The target was a YmaF family protein from Bacillaceae: MRVVFAPPDFPSHSHVFLIVTSESEGHTHVMDGFTKPVNGNAFDGHFHFFSGISSFDEGHYHRFYGKTGPAIPLPDGTHYHSMSGRTYFNYNKPPGMTTGGVQYAEGGIERHFHLFDGMTGNPVGVDQPAWYRWNPLWP

The starting binder was a nanobody (VHH) of 117 residues: QLQLVESGGGLVQAGGSLRLSCTASGSTFSMGWFRQGPGKEREFVAVIGFTGRNTYYVDSVKGRFTISRDNAKNTLYLQMNSLKSEDTAVYYCAARSDIEGYYFTYWGKGTRVTVSS

Modelled complex:
């Protein structure tokens, strides 16, 4: 039986990030995670979207979303990206409500946001080769 | 326009230490150090975000160099320890003046570091 070969899922690379926000209202948060994946190399000026939620500190968290700066080449042939912007305002859920087992502090902290200005870490994953789409032997 | 002035370069023996400074004429977001060795292209060394908490280094200097900044003085630093002959270069300060900007758009004129054996 010939196995009908579907194209593999074409993995793209992403970057880890671990960024400490600015201090606001006497505290900071940590943003960690992975950017959304794209295909790209150190010299093509590509960027990644990113999003997530910050660490839970002082009874709350912030959502964040953004776009990295363009790829910045490194001497070893890899690259990184800047990540800068501002978080959304602090998220306090209504009193008495629990979502996913997380307990939120009652509204005792002022509405605020944090700035962030950091960098991605190392790339992870493998870009899909351009020839896969045009190779007649590719099933 | 934002101006960046490097200082602290000089001649140092291998294994020694040197601290570079870069004073900016106004507030900045990310700042970084780049270097250009003899006959080589300019290469990245280190970058720091405006909070001072987020840094990134090229692998060849990790554990030896420390980037830091003092925003009250608009000054960027590079502490260089355990210097090697391959660290010989002109070191350039760079800055981004806009949180929404993507590129280092402002550059200093450089300060020379020579590491002798």
């Amino acid at each position: 039986m010939r196995v009908v070969f579907a194209p593999p899922d074409f993995p793209s690379h992403s970057h880890v990030f671990l960024i400490v926000t600015s201090e606001s209202e006497g505290h900071t948060h940590v943003m960690d995670g992975f950017t959304k994946p794209v295909n790209g190399n150190a010299f093509d000026g590509h960027f990644h979207f990113f999003s997530g939620i910050s660490s839970f500190d002082e009874g709350h968290y912030h959502r964040f979303y953004g776009k990295t700066g363009p790829a910045i080449p490194l001497p070893d042939g890899t690259h990184y990206h800047s990540m800068s912007g501002r978080t959304y305002f602090n998220y306090n859920k209504p009193p008495g409500m629990t979502t996913g087992g997380v307990q939120y502090a009652e509204g005792g902290i002022e509405r605020h946001f944090h700035l962030f200005d950091g960098m991605t870490g190392n790339p992870v994953g493998v870009d899909q080769p351009a020839w896969y789409r045009w190779n007649p032997l590719w099933p | 326009q934002l101006q960046l002035v490097e200082s602290g370069g000089g001649l140092v023996q291998a294994g020694g230490s040197l601290r570079l400074s870069c004073t900016a004429s106004g507030s900045t977001f990310s700042m970084g150090w780049f270097r250009q060795g003899p006959g080589k292209e300019r290469e990245f060394v280190a970058v720091i975000g405006f909070t001072g908490r987020n840094t990134y280094y090229v692998d060849s200097v990790k554990g030896r160099f420390t980037i830091s900044r003092d925003n009250a003085k608009n000054t960027l630093y590079l502490q260089m320890n355990s210097l090697k002959s391959e660290d010989t270069a002109v070191y350039y300060c760079a800055a981004r003046s806009d949180i929404e900007g993507y590129y280092f758009t402002y550059w200093g004129k450089g300060t020379r570091v020579t590491v002798s054996s």

The site lay mainly across the target's strands at Leu18–Val20, Tyr80–Arg86 and Leu115–Met119, together with neighbouring loops. It included the acidic Asp117 and a largely hydrophobic patch formed by Leu74, Tyr80 and Met119. Residues are numbered sequentially along each chain, not by an antibody scheme. Every structure and effect described here came from a prediction, not a measurement. Each trial was compared with the baseline, meaning the best design up to that point.

Trial 1 made Asn54→Thr/Tyr56→Trp in the binder. Asn54 had hydrogen-bonded to the backbone of target Val20 and Asp117, while Tyr56 lay on the hydrophobic patch and hydrogen-bonded to target Asn122. The variant was a much poorer predicted binder and could not be placed reliably on the target. Threonine may have been too short or tryptophan too bulky, but their effects could not be separated.

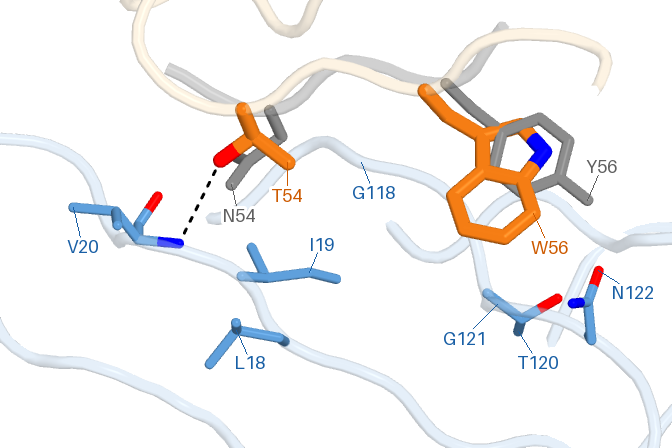
Asn54→Thr/Tyr56→Trp near target Ile19, Val20 and Asn122, with old side chains gray, new ones orange and target residues blue. These views use one predicted model apiece and draw its polar contacts as dashes; the text counts only contacts that most of the models share.

Trial 2 introduced Ile48→Tyr/Arg53→Trp. Ile48 had only grazed target Met119, and Arg53 had rested against target Val20. Predicted binding fell sharply, and no dependable pose emerged. Either new ring might have been hard to accommodate.

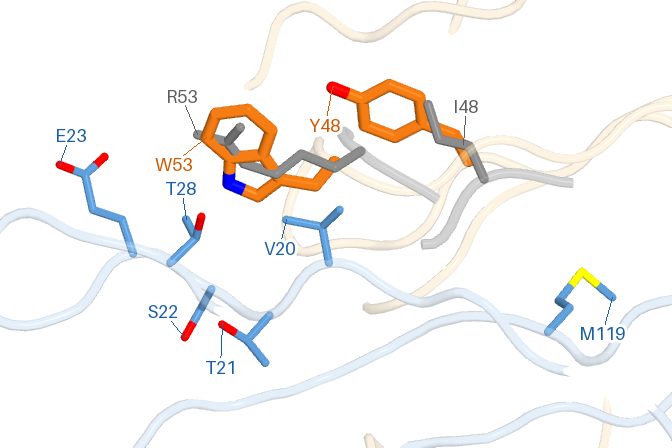
Ile48→Tyr/Arg53→Trp with target Val20, Ser22 and Met119.

Trial 3, Arg96→Leu, replaced a residue that formed a salt bridge with target Asp117. The result was a far poorer predicted binder, with no settled position on the target. Leucine offers neither a charge nor side-chain hydrogen bonds, so the arginine's polar contact was probably an anchor.

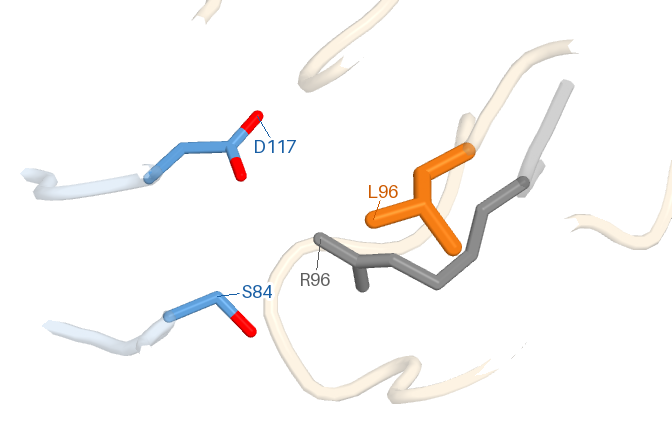
Arg96→Leu beside target Ser84 and Asp117.

Trial 4 combined Ser30→Asn/Gly49→Lys. Ser30 had hydrogen-bonded to target Asp117 through both backbone and side chain, while Gly49 brushed target Asp117 and Met119. This design was a much poorer predicted binder, and its placement was uncertain. Lysine may have lacked room where glycine had been, or asparagine may have upset the serine's bonding geometry.

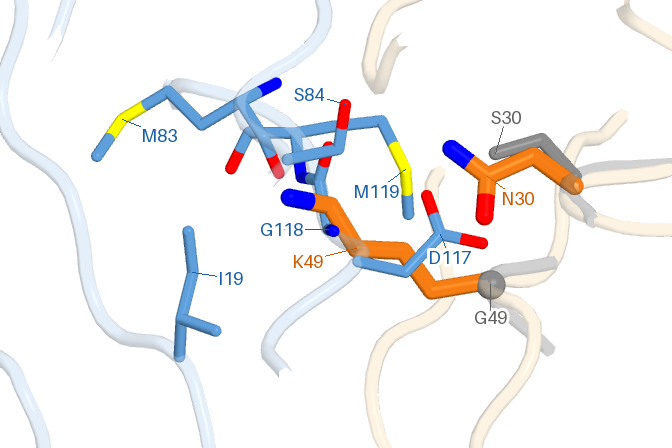
Ser30→Asn/Gly49→Lys laid onto the baseline's pose, near target Ser84, Asp117 and Met119.

Trial 5 made Gly101→Asn, at a position with no consistent target contact. The variant was a better predicted binder and became the baseline. Asn101 made no steady contact either, but binder Arg96 gained a hydrogen bond to target Ser84, while binder Ile99 lost its backbone bond to that serine. Binder Tyr102 now bonded to the backbone of target Lys67 and touched target Ser82. Replacing a flexible glycine plausibly helped indirectly, by reshaping the loop.

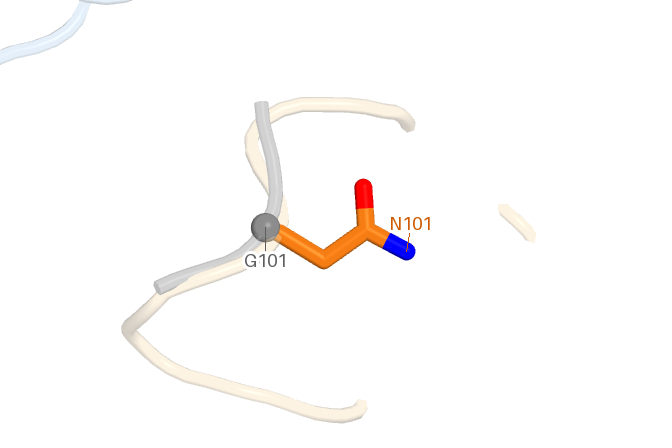
Gly101→Asn, with no target residue near enough to be drawn.

Trial 6 tested Val47→Leu, where valine had sat against target Tyr80 and Met119. It gave a poorer predicted binder. Leucine kept only Met119, and binder Tyr56 traded target Leu74 and Tyr80 for Gly118 and the Met119 backbone. The longer side chain seemed to disturb the fit on the patch, despite being hydrophobic too.

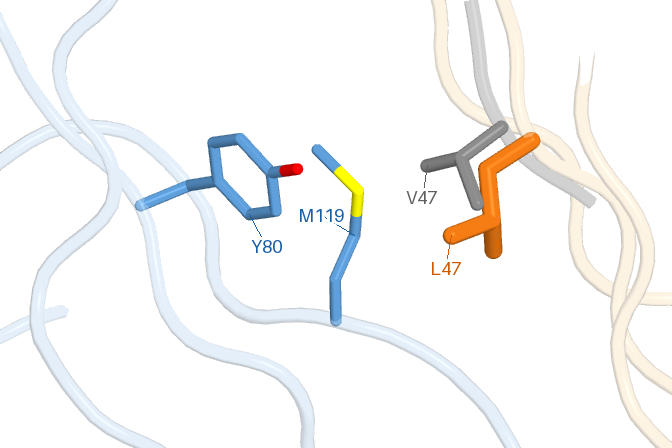
Val47→Leu beside target Tyr80 and Met119.

Trial 7 introduced Glu100→Asp/Tyr103→Glu. Glu100 had lacked a steady partner, and Tyr103 had leaned on target Pro70. The pair produced a much better predicted binder, and both mutations joined Asn101 in the baseline. Asp100 formed a salt bridge with target Arg86, whereas Glu103 made no lasting contact. Binder Ile99 recovered its backbone bond to target Ser84 and also touched target Asp117. The shorter acid may have positioned its charge better, though neither mutation was tested alone.

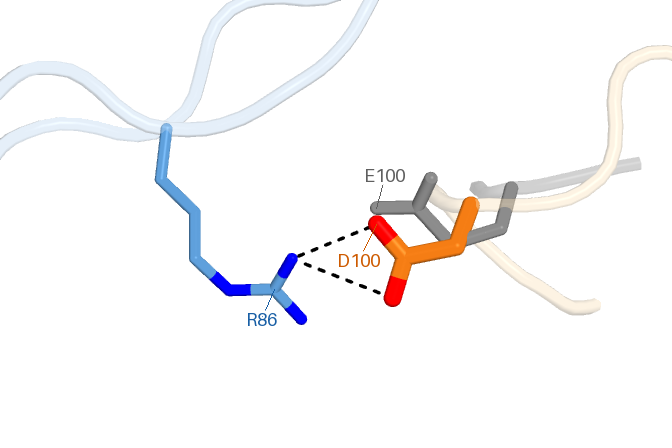
Glu100→Asp with target Arg86.

Trial 8 made Ile48→Tyr on its own, where isoleucine still only grazed target Met119. The design was a far poorer predicted binder. Tyr48 found no steady partner, and contacts shifted elsewhere: binder Val47 left target Tyr80 and binder Phe50 left target Ser22, although binder Arg53 gained a salt bridge to target Glu23. Ile48 probably mattered by supporting the binding surface around it.

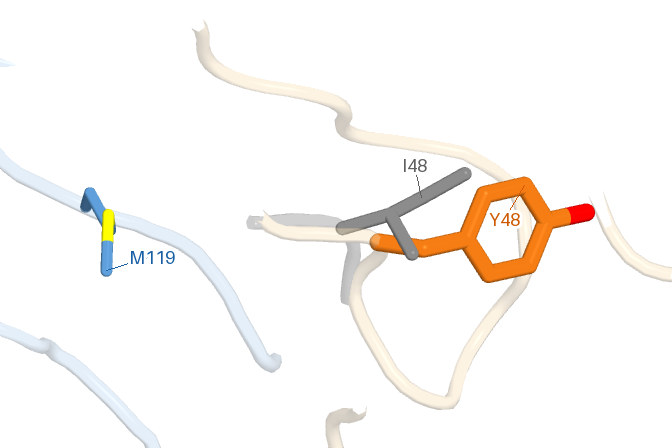
Ile48→Tyr near target Met119.

In trial 9, Arg96→Lys replaced the arginine that bonded to target Ser84 and Asp117. The variant was a poorer predicted binder. Lysine lost both interactions and only skimmed target Ser82, while binder Tyr102 lost contacts along target Ser82–Ser84. Positive charge alone was apparently insufficient without arginine's reach and branched hydrogen-bonding group.

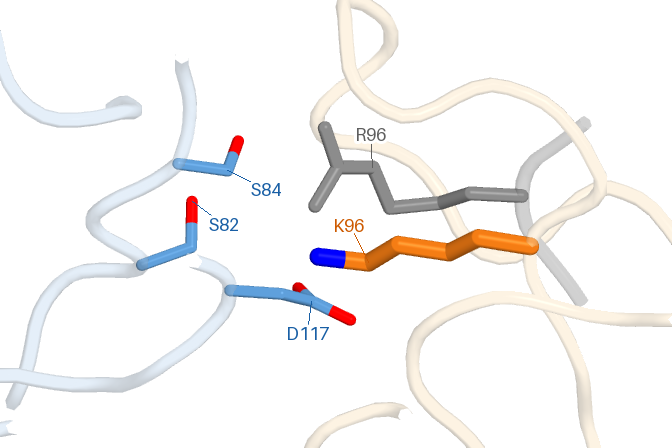
Arg96→Lys with target Ser82, Ser84 and Asp117.

Trial 10 combined Ile48→Trp/Thr55→Tyr, at positions that had each made only glancing contact with target Met119. A poorer predicted binder resulted. Neither ring engaged the target steadily, binder Val47 and Phe50 lost the same contacts as in trial 8, and binder Ser30 lost its backbone bond to target Asp117. An aromatic residue at 48 again seemed disruptive, although the contacts did not explain why the penalty was smaller here.

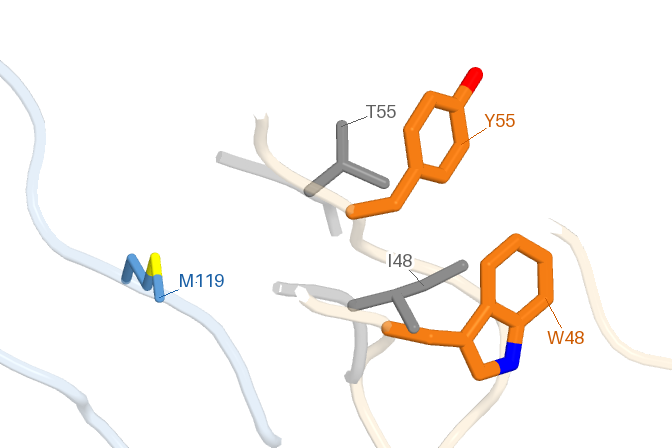
Ile48→Trp/Thr55→Tyr near target Met119.

Trial 11 made Ser30→Arg/Ile99→Ser. Ser30 had hydrogen-bonded to target Asp117, and Ile99 had lain against that residue and target Ser84, bonding to the latter through its backbone. This was a much poorer predicted binder, without a trustworthy pose. Arginine may have been too large despite its complementary charge, or the isoleucine's packing may have been missed.

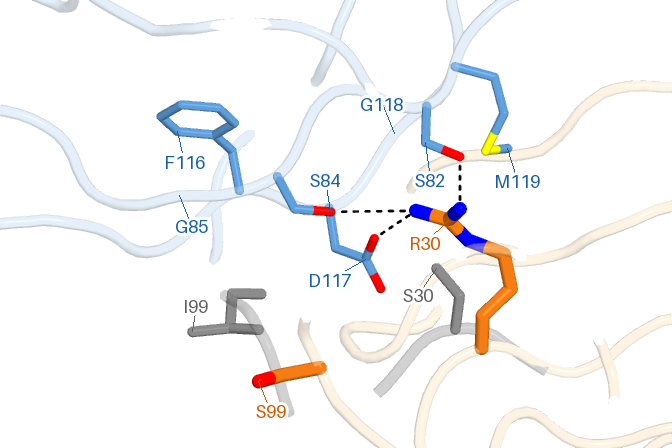
Ser30→Arg/Ile99→Ser near target Ser84, Asp117 and Met119.

Trial 12 tested Thr51→Ser/Arg53→Gly, whose original side chains had touched target Ser22 and Val20, respectively. Predicted binding weakened. Ser51 only brushed target Val20 and Thr21, Gly53 had no stable contact, and binder Val47 lost target Tyr80. Trimming these side chains probably removed useful packing at the edge of the site.

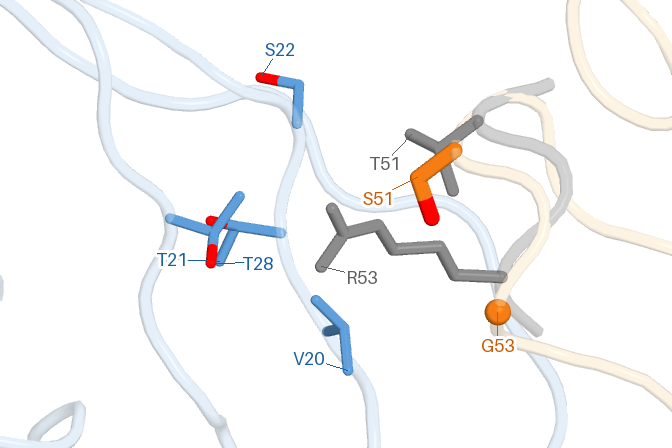
Thr51→Ser/Arg53→Gly beside target Val20, Thr21 and Ser22.

Trial 13, Phe50→His, changed a residue that contacted target Ser22, Leu115 and Asp117 and bonded to Asp117 through its backbone. The variant was about as good a predicted binder as the baseline, which was kept. Histidine lost Ser22 and Leu115 but retained the Asp117 contacts and added a side-chain hydrogen bond there. That bond may have offset the lost packing.

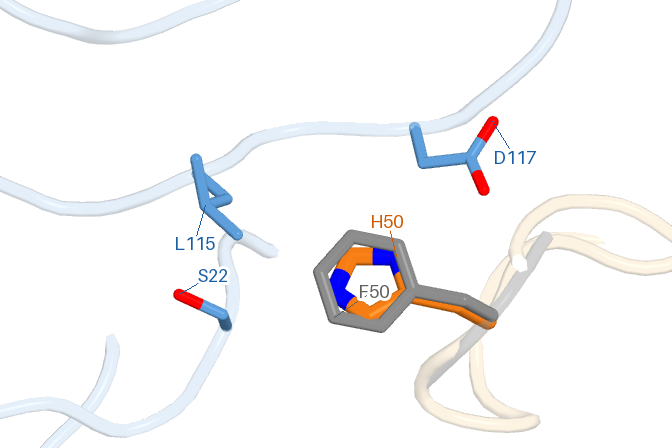
Phe50→His with target Ser22, Leu115 and Asp117.

Trial 14 introduced Phe29→Leu/Tyr102→Phe. Phe29 had lightly touched target Leu115 and Asp117. Tyr102 had lain across target Lys67–Gly69 and Ser82–Ser84, hydrogen-bonding to the backbone of Lys67 and Ser84. Together the mutations gave a far poorer predicted binder. Phe102 lost those bonds and some packing, Leu29 only grazed Asp117, and binder Ser30 and Ile99 also lost hydrogen bonding. The missing hydroxyl was a plausible cause, but Leu29 could have contributed.

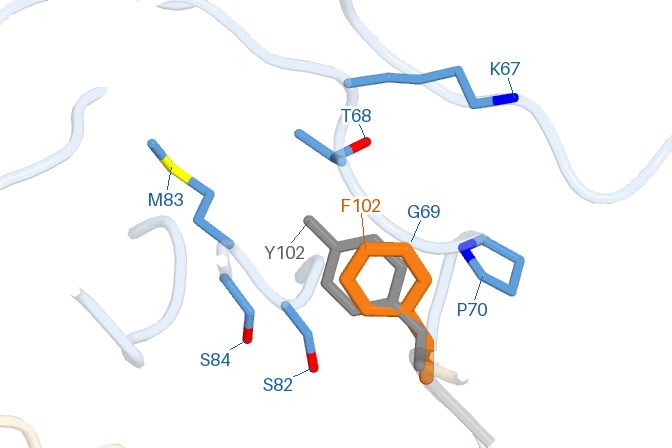
Tyr102→Phe among target Lys67–Pro70 and Ser82–Ser84.

Trial 15 made Phe50→Arg, replacing the ring that lay against target Ser22, Leu115 and Asp117. The outcome was a much poorer predicted binder. Like histidine, arginine kept the backbone bond and packing at Asp117 while losing Ser22 and Leu115, but it added no side-chain bond or salt bridge. Binder Ile99 also lost contact with Asp117. The lost packing apparently went uncompensated.

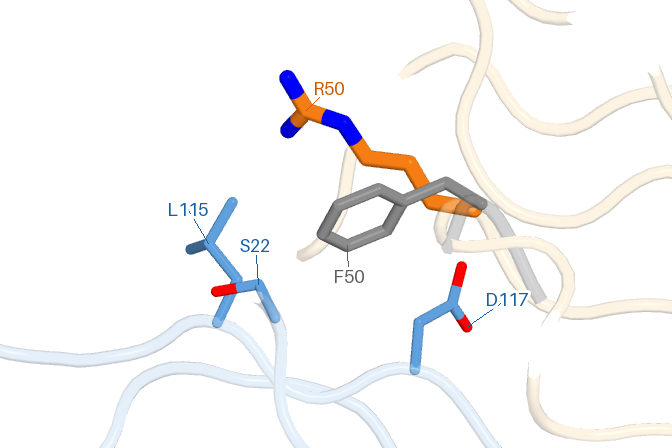
Phe50→Arg with target Ser22, Leu115 and Asp117.

The best design overall came from trial 7 and carried Glu100→Asp/Gly101→Asn/Tyr103→Glu. It was a much better predicted binder than the start, with an interface modelled at moderate confidence.

Its sequence was: QLQLVESGGGLVQAGGSLRLSCTASGSTFSMGWFRQGPGKEREFVAVIGFTGRNTYYVDSVKGRFTISRDNAKNTLYLQMNSLKSEDTAVYYCAARSDIDNYEFTYWGKGTRVTVSS

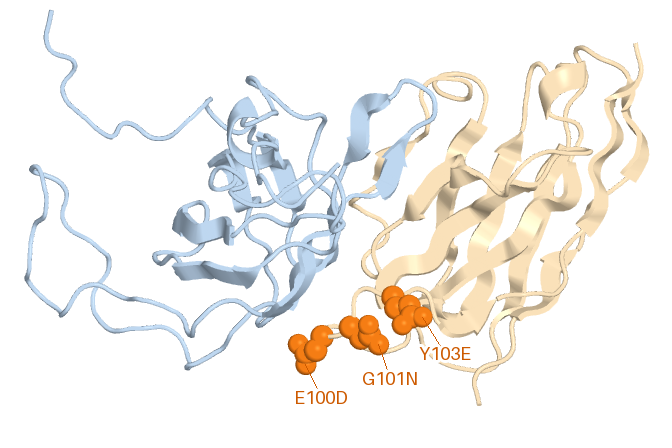
The whole final complex, with the target pale blue, the binder pale orange and the side chains that differ from the start as orange spheres.

The predictions favored a binder that met target Asp117 with well-placed polar groups: a small hydroxyl at Ser30, an amide at Asn54 and arginine at 96, where neither leucine nor lysine served as well. Binder position 50 suited a ring, either phenylalanine for packing or histidine for hydrogen bonding. The target's hydrophobic patch was covered by binder Phe44, Tyr56 and a compact Val47, while binder Thr51 and Arg53 supplied packing at the edge.

In the binder loop where the predicted gains arose, the favored combination was Ile99 against target Ser84, a short acid at 100 facing target Arg86, asparagine rather than glycine at 101, a tyrosine at 102 bonding to the target backbone, and glutamate at 103. Several of these preferences rested on paired mutations or on contacts alone. The predictions argued against aromatic residues at 48, extra bulk at 47, trimming 51 and 53 together, and adding long positive side chains simply because target Asp117 was nearby.